The target was an anti-sigma factor antagonist from an unclassified member of the Spirochaetota, possibly only one domain of the full protein. Proteins of this class help control transcription by countering anti-sigma factors.

Target sequence: MIQALNFDTYSIMEFKIEELDFMTTPKASEGINNLLNELNFPDIILDLHNLNYIDSMGLSVLINISRKLKENNREMIAVCNSSKILQLFYIAQLDTFFKIFSTIDDAREYFSSKKKQ

The binder was a minibinder of 92 residues, altered by substitutions tried in turn on the current lead.

Starting sequence: SEELDALAELFRQVSDRYRGEDEFYSRFFADAAEVVELFKAAAEEFVDDARLAINIAKRVVANLFGFDFDEIYEKNGGSFEGIANDLLRRLN

Backbone model:
Amino acid sequence: MIQALNFDTYSIMEFKIEELDFMTTPKASEGINNLLNELNFPDIILDLHNLNYIDSMGLSVLINISRKLKENNREMIAVCNSSKILQLFYIAQLDTFFKIFSTIDDAREYFSSKKKQ
Amino acid sequence: SEELDALAELFRQVSDRYRGEDEFYSRFFADAAEVVELFKAAAEEFVDDARLAINIAKRVVANLFGFDFDEIYEKNGGSFEGIANDLLRRLN
Repeated sequence: MIQALNFDTYSIMEFKIEELDFMTTPKASEGINNLLNELNFPDIILDLHNLNYIDSMGLSVLINISRKLKENNREMIAVCNSSKILQLFYIAQLDTFFKIFSTIDDAREYFSSKKKQ
Repeated sequence: SEELDALAELFRQVSDRYRGEDEFYSRFFADAAEVVELFKAAAEEFVDDARLAINIAKRVVANLFGFDFDEIYEKNGGSFEGIANDLLRRLN
């Protein structure tokens, strides 16, 4: 369901599922929380490029993961290249909770730039 | 409760309005109505996620139709049922 690639200062967590909705969020939330605990709460890039659908429960889960990272003095950012889902993210004001990039390279550059400060 | 029933009805009406026009949002709001039904029946551990999801869906309704959600919230004194009924009136 979720695949992690671990680097020195951040992890990329790719959602392998195509839909994040009220039916899939329980397992997705459990999977991401287990990975966060295993890795001791790194900064994360949440890679959502496989998603073609998300509902209000899916959005709720993303917000709550971001809040949990912030509580641990870490940051979640997201990668999504679906124009429909990106429009929904901005309509739902998810950009007030975490930064959103359209490519993995831009997201990786963000964390590289943050580290140099 | 009557508040949650009004809210599920709001989401179903918005879903119906998008049917044939935008199937992404038709499904999004049908799913929001299902989240309300799950919230009504809720196991305790599910409740916080569902409550946030419901609040997100209300904001998405307001923003899609060009309503000022903060104005609607203030006008109704933050009342869950009042906000749902206000949105229903604006859509009809």

All structures and all effects on binding reported here were estimated from models, and none has been tested by experiment.

In the modeled complex, the starting design laid two helices against the target. Binder helix 2 carried F24 and F28, which reached Y53, D55, S56, L59, K84, I85 and L88 of the target. On the same helix, R27 formed salt bridges with target E19 and D21, while E34, V35 and L38 lay against target F22. Binder helix 3 supplied L52, A53, I56, V60 and L64, which covered a largely nonpolar strip running from S56 to I63 and on to L88, I91 and A92. Polar contacts framed this strip: binder D49 with target S60 and N64, R59 with Q93, and N63 with the backbone of I91. In the loop before helix 2, binder D22 formed a salt bridge with target K84.

## Trial 1: Y to W at position 73

Predicted outcome for Y to W at position 73: no change in affinity. The residue sat on binder helix 4, away from the interface, and neither the tyrosine nor the larger tryptophan held a steady contact with the target. One aromatic side chain replaced another where the target was out of reach, which probably explains the small effect. The starting design remained the current lead.

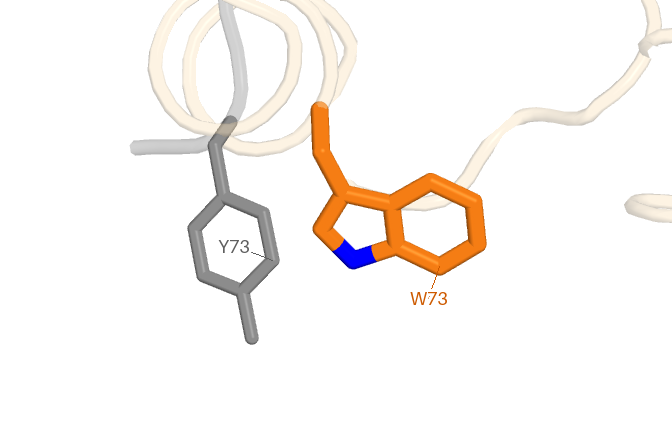
Close-up of Y to W at position 73, with the old side chain gray and the new one orange; no target residue (blue) was close enough to be drawn. Dashes in these pictures mark polar contacts in a single prediction; the discussion ignores those that don't recur across predictions.

## Trial 2: K to Q at position 58

The binder with K to Q at position 58 was predicted to be a stronger hit than the current lead. The substitution was carried forward. Position 58 lay on helix 3, but neither lysine nor glutamine touched the target steadily, so the contacts do not explain the gain. The clearest chemical difference was the loss of a positive charge, which may have mattered at a distance or within the binder itself.

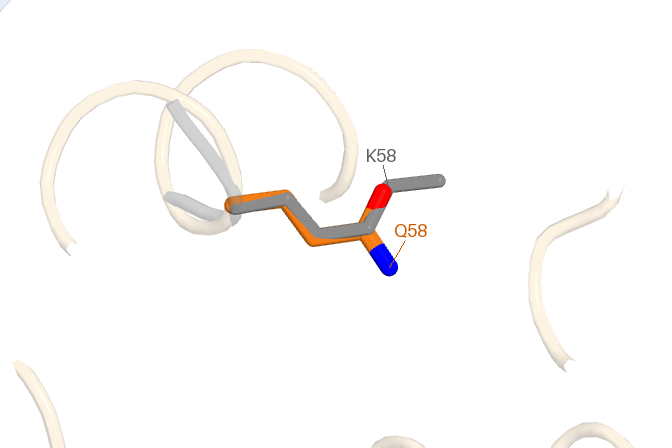
Close-up of K to Q at position 58, with no target residue close enough to be drawn.

## Trial 3: N to H at position 76

Under N to H at position 76, predicted affinity for the target held steady. This helix 4 residue made no steady target contact before or after the substitution. Elsewhere, binder Y25 gained a hydrogen bond to target Q87, but this brought no predicted benefit. The current lead, with Q58, was unchanged.

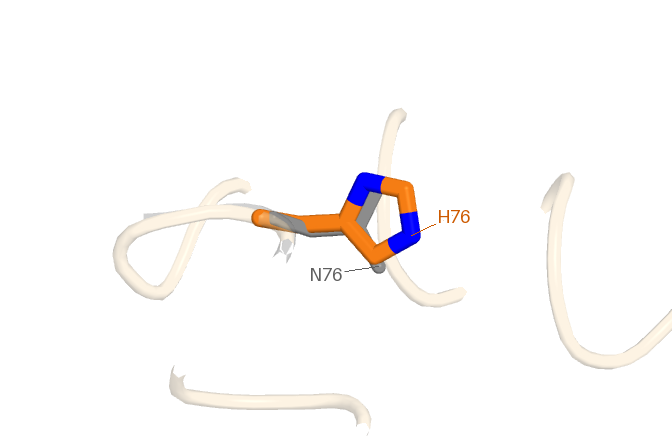
Close-up of N to H at position 76, with no target residue close enough to be drawn.

## Trial 4: E to R at position 21 and Y to L at position 25

The variant with E to R at position 21 and Y to L at position 25 was scored against the current lead, and its predicted binding was judged equivalent. The lead was kept. Position 21, in the loop before helix 2, had no steady target contact with either residue. At position 25, on helix 2, tyrosine had rested against target K84, and leucine lost that contact. The tyrosine contact was therefore probably a minor one, although an offsetting effect of R21 cannot be excluded.

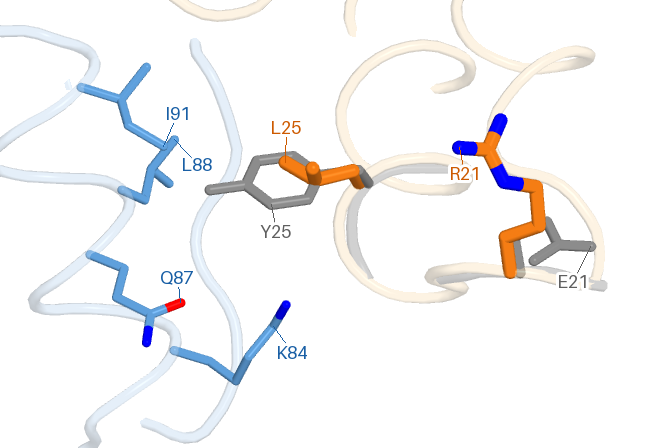
Close-up of Y to L at position 25 and E to R at position 21, with target K84, Q87, L88 and I91.

## Trial 5: F to A at position 24 and L to R at position 64

The variant with F to A at position 24 and L to R at position 64 was set against the current lead, and its predicted binding was found to be far inferior. It was not carried forward. In the lead, F24 covered target Y53, K84, I85 and L88, and L64 touched I91. The model gave no reliable placement for the altered binder, so its new contacts could not be read. Alanine is much smaller than phenylalanine, and arginine brings charge to a nonpolar contact. Either change could have contributed, and the trial does not separate them.

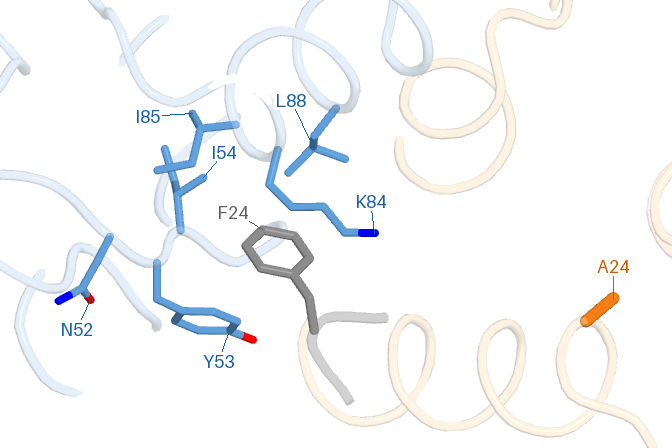
Close-up of F to A at position 24, with the variant laid onto the earlier design's pose and target N52, Y53, I54, K84, I85 and L88 drawn.

## Trial 6: Y to V at position 25 and A to F at position 53

Predicted outcome for Y to V at position 25 with A to F at position 53: loss of affinity. The current lead stood. V25 kept only a marginal contact with target K84. On helix 3, F53 still met target S56 and M57, as A53 had, but neighboring contacts disappeared: D49 lost M57 and its backbone hydrogen bond to S60, and L64 lost I91. The bulk of phenylalanine may have disturbed the fit of helix 3, though the pairing leaves some doubt.

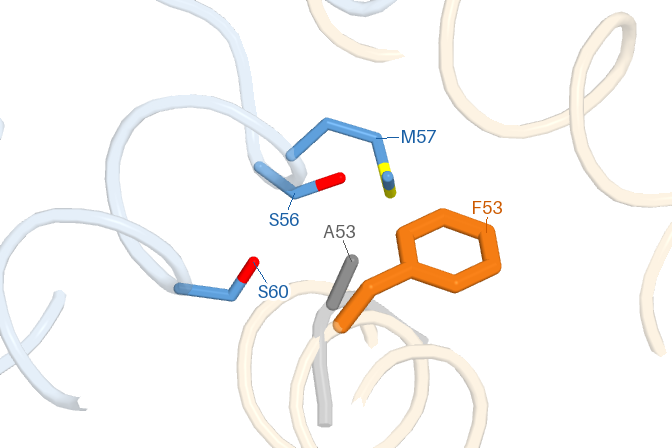
Close-up of A to F at position 53, with target S56, M57 and S60.

## Trial 7: E to D at position 34

The binder with E to D at position 34 was predicted to be a hit comparable to the current lead, which was retained. Position 34, on helix 2, faced target F22, and the shorter aspartate preserved that contact. Both side chains are acidic, so the substitution changed length but not charge, in keeping with the small effect.

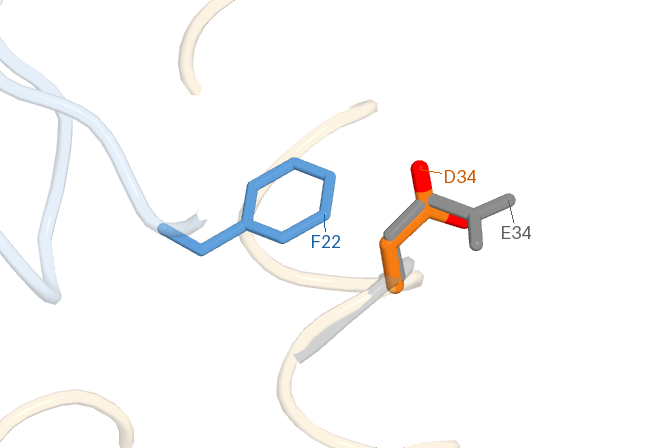
Close-up of E to D at position 34, with target F22.

## Trial 8: R to M at position 27 and E to M at position 34

Under R to M at position 27 and E to M at position 34, predicted affinity for the target held steady, and the lead did not change. M27 gave up the salt bridges that R27 had made with target E19 and D21, but kept its backbone hydrogen bond to Y53 and its side-chain contact there. M34 still lay against F22. The salt bridges may have contributed little, or nonpolar methionine beside F22 may have offset their loss; the pair cannot distinguish these readings.

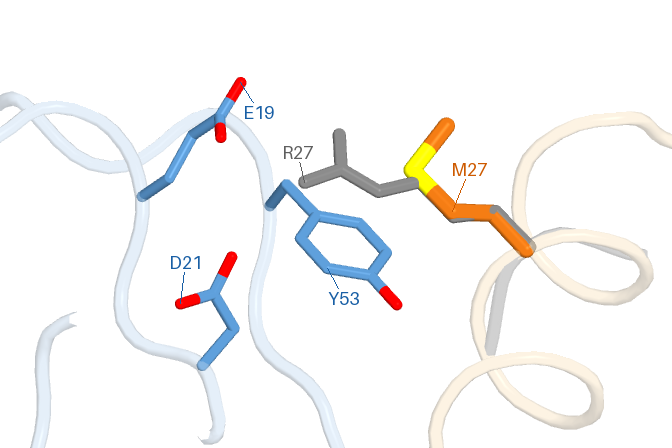
Close-up of R to M at position 27, with target E19, D21 and Y53.

## Trial 9: D to N at position 49

The variant with D to N at position 49 was scored against the current lead, and its predicted binding was judged worse. D49 was therefore kept. This residue, at the start of helix 3, touched target M57, made a backbone hydrogen bond to S60 and a further hydrogen bond to N64. Asparagine retained all of these, so the listed contacts do not account for the loss. What it lacked was the negative charge, which is the likeliest reason.

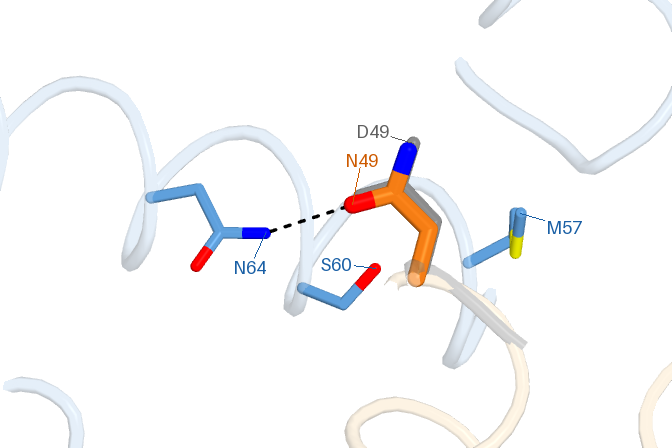
Close-up of D to N at position 49, with target M57, S60 and N64.

## Trial 10: F to V at position 28 and D to E at position 31

The variant with F to V at position 28 and D to E at position 31 was set against the current lead, and its predicted binding was found to be far inferior. The lead was unchanged. F28 had touched target D55, S56, L59 and L88; V28 lost all four and met Y53 instead, while its backbone hydrogen bond to Y53 persisted. E31 kept the hydrogen bond to Y53 and remained near the like charges of D21 and D55, but lost contact with F22. Valine was probably too small to fill the space left by phenylalanine, although the share due to E31 is unknown.

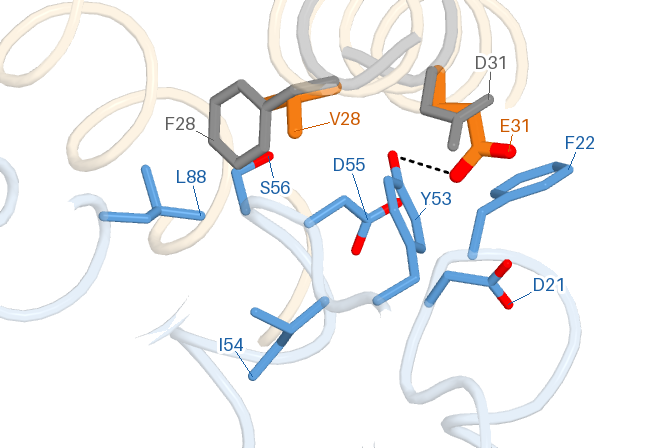
Close-up of F to V at position 28 and D to E at position 31, with target D21, F22, Y53, I54, D55, S56 and L88.

## Trial 11: Y to L at position 25 and V to T at position 60

Predicted outcome for Y to L at position 25 with V to T at position 60: loss of affinity. Neither substitution was adopted. L25 again lost the contact with target K84. V60, on helix 3, had sat firmly against L88, I91 and A92, whereas T60 made only faint contact with them. Since Y25L had been tolerated alongside E21R, suspicion falls mainly on threonine, whose polar group is less suited to this nonpolar patch.

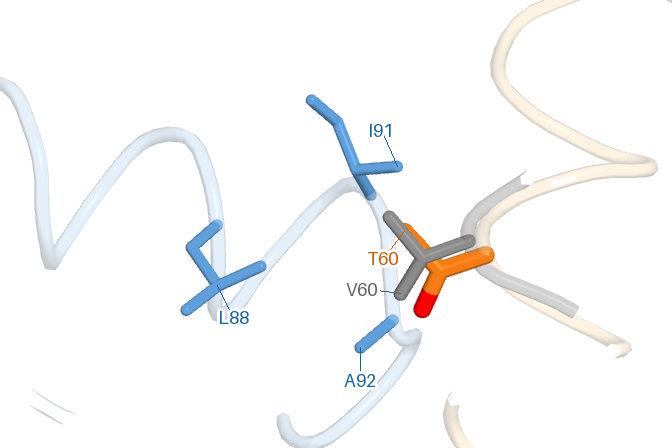
Close-up of V to T at position 60, with target L88, I91 and A92.

## Trial 12: E to R at position 34 and D to N at position 49

The binder with E to R at position 34 and D to N at position 49 was predicted to be a far weaker hit than the current lead, which was retained. R34 still lay against target F22. N49 kept its hydrogen bonds to S60 and N64 but lost contact with M57. D49N alone had already been predicted to weaken binding, though less severely, so the reversed charge at position 34 may have added to the loss. The contacts themselves do not show how.

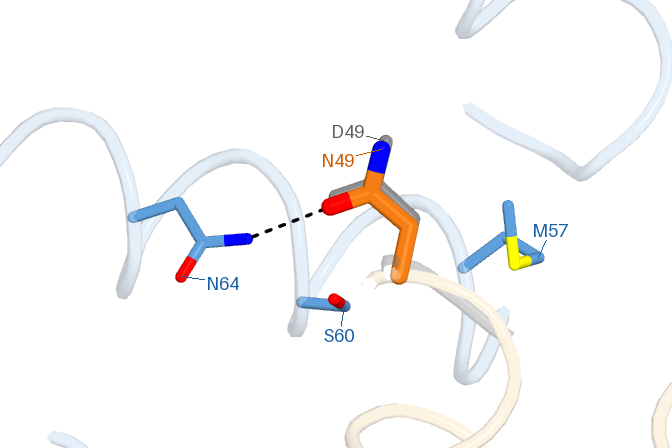
Close-up of D to N at position 49, with target M57, S60 and N64.

## Trial 13: F to Y at position 28 and L to F at position 52

Under F to Y at position 28 and L to F at position 52, predicted affinity for the target went down, and the lead stood. Y28 preserved every contact listed for F28. F52, on helix 3, kept target S60 and I63 and added N64 and R67, while nearby D49 lost its backbone hydrogen bond to S60. Extra contacts thus brought no predicted gain. The larger ring at position 52 may have strained the fit, but the added polarity at position 28 could also have contributed.

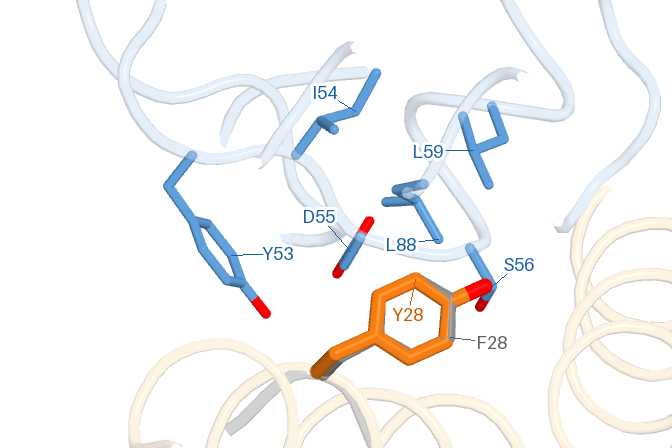
Close-up of F to Y at position 28, with target Y53, I54, D55, S56, L59 and L88.

## Trial 14: F to M at position 24

The variant with F to M at position 24 was scored against the current lead, and its predicted binding was judged equivalent. F24 was kept. Methionine held on to target Y53 and K84 but lost I85 and L88, and neighboring Y25 lost its contact with K84. The long, nonpolar side chain of methionine probably preserved enough of the phenylalanine's role to compensate.

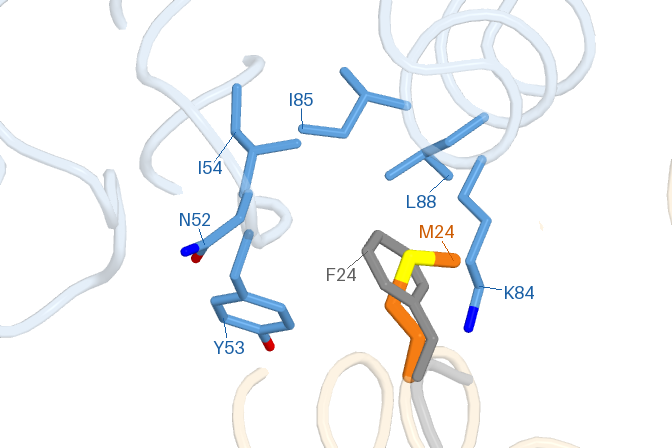
Close-up of F to M at position 24, with target N52, Y53, I54, K84, I85 and L88.

## Trial 15: F to Y at position 39 and A to M at position 53

The variant with F to Y at position 39 and A to M at position 53 was set against the current lead, and its predicted binding was found to be superior. Both substitutions were carried forward, joining Q58. Position 39, on helix 2, made no steady target contact with either residue. M53 met target S56 and M57, as A53 had, while V35 and D49 lost their contacts with M57. A larger nonpolar side chain beside M57 plausibly helped, but the trial cannot divide the gain between the two substitutions.

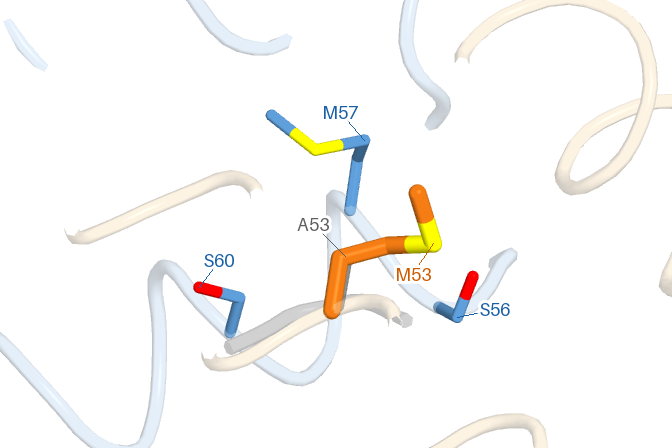
Close-up of A to M at position 53, with target S56, M57 and S60.

## Trial 16: R to L at position 59

Predicted outcome for R to L at position 59: no change in affinity. The current lead kept R59. On helix 3, arginine had hydrogen-bonded to target Q93 and rested against it. Leucine lost the hydrogen bond but still touched Q93 and gained A92. A nonpolar contact probably made up for the polar one at this edge of the interface.

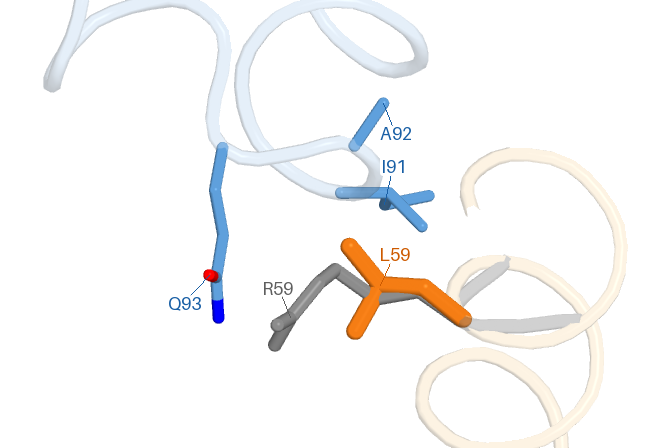
Close-up of R to L at position 59, with target I91, A92 and Q93.

## Trial 17: F to M at position 28 and D to Q at position 31

The binder with F to M at position 28 and D to Q at position 31 was predicted to be a far weaker hit than the current lead, which was unchanged. M28 kept target D55 and L88 but lost S56 and L59. Q31 removed the like charge near D21 and D55 and gained a hydrogen bond to D21, yet lost F22, D55 and the hydrogen bond to Y53. R27 also lost its backbone hydrogen bond to Y53, and E34 its contact with F22. The combined loss of contacts probably outweighed the relief of like charge.

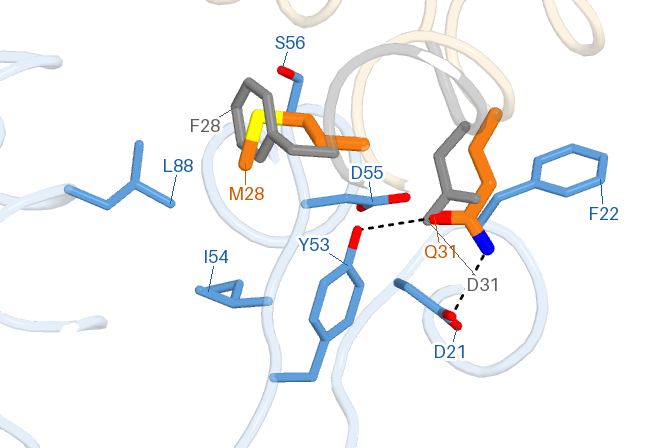
Close-up of F to M at position 28 and D to Q at position 31, with target D21, F22, Y53, I54, D55, S56 and L88.

## Trial 18: D to E at position 49

Under D to E at position 49, predicted affinity for the target held steady, and D49 was retained. In the current lead, D49 made a backbone hydrogen bond to target S60 and another hydrogen bond to N64. Glutamate kept the first, lost the second and regained contact with M57. It also kept the negative charge that asparagine had lacked, which may be why it was better tolerated.

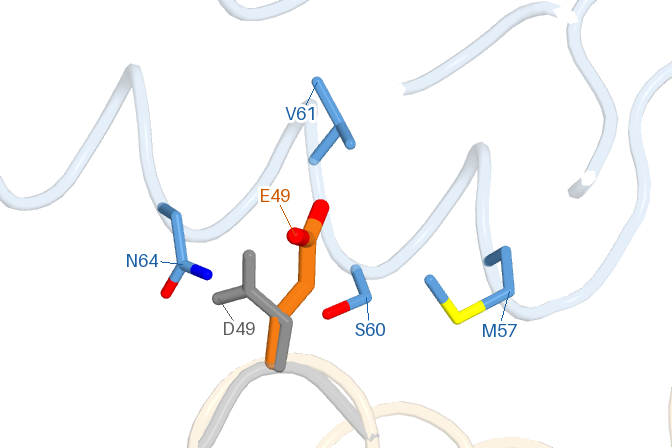
Close-up of D to E at position 49, with target M57, S60, V61 and N64.

## Final design and lessons for this target

The best design overall was the lead from trial 15, carrying Q58, Y39 and M53. It was predicted to bind far better than the starting design.

Final sequence: SEELDALAELFRQVSDRYRGEDEFYSRFFADAAEVVELYKAAAEEFVDDARLMINIAQRVVANLFGFDFDEIYEKNGGSFEGIANDLLRRLN

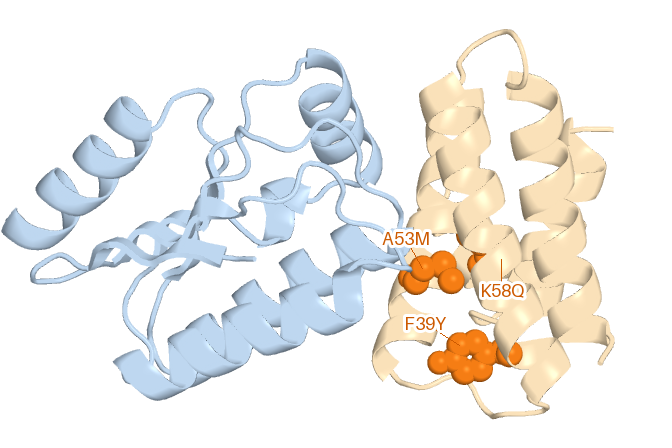
The whole final complex, with the target pale blue, the binder pale orange and the side chains that differ from the start shown as orange spheres.

The predictions favor a binder that covers the target's nonpolar strip with two well-packed helices. On helix 2, position 24 calls for a long nonpolar side chain: phenylalanine and methionine scored alike, whereas alanine appeared only in a failing pair. Phenylalanine is the safest choice at position 28, since valine, methionine and tyrosine all accompanied losses, though never alone. Aspartate at position 31 is likewise best left in place, with the same reservation.

On helix 3, position 53 appears to suit methionine better than phenylalanine, although each was tested with a partner. Valine is favored at position 60, where threonine probably weakened a nonpolar contact. Position 49 seems to need an acidic residue: aspartate and glutamate scored alike, while asparagine was worse. Leucine remains the better-supported choice at positions 52 and 64, again from paired substitutions only.

The edges appear more forgiving. Position 59 accepted arginine or leucine, and position 34 accepted aspartate, but arginine there is best avoided. The contact of Y25 with K84 and the salt bridges of R27 seem dispensable, with some doubt because their losses were tested in pairs. Finally, the gain from glutamine at position 58 shows that a residue without steady target contact can still matter in the predictions, even when the contacts give no reason.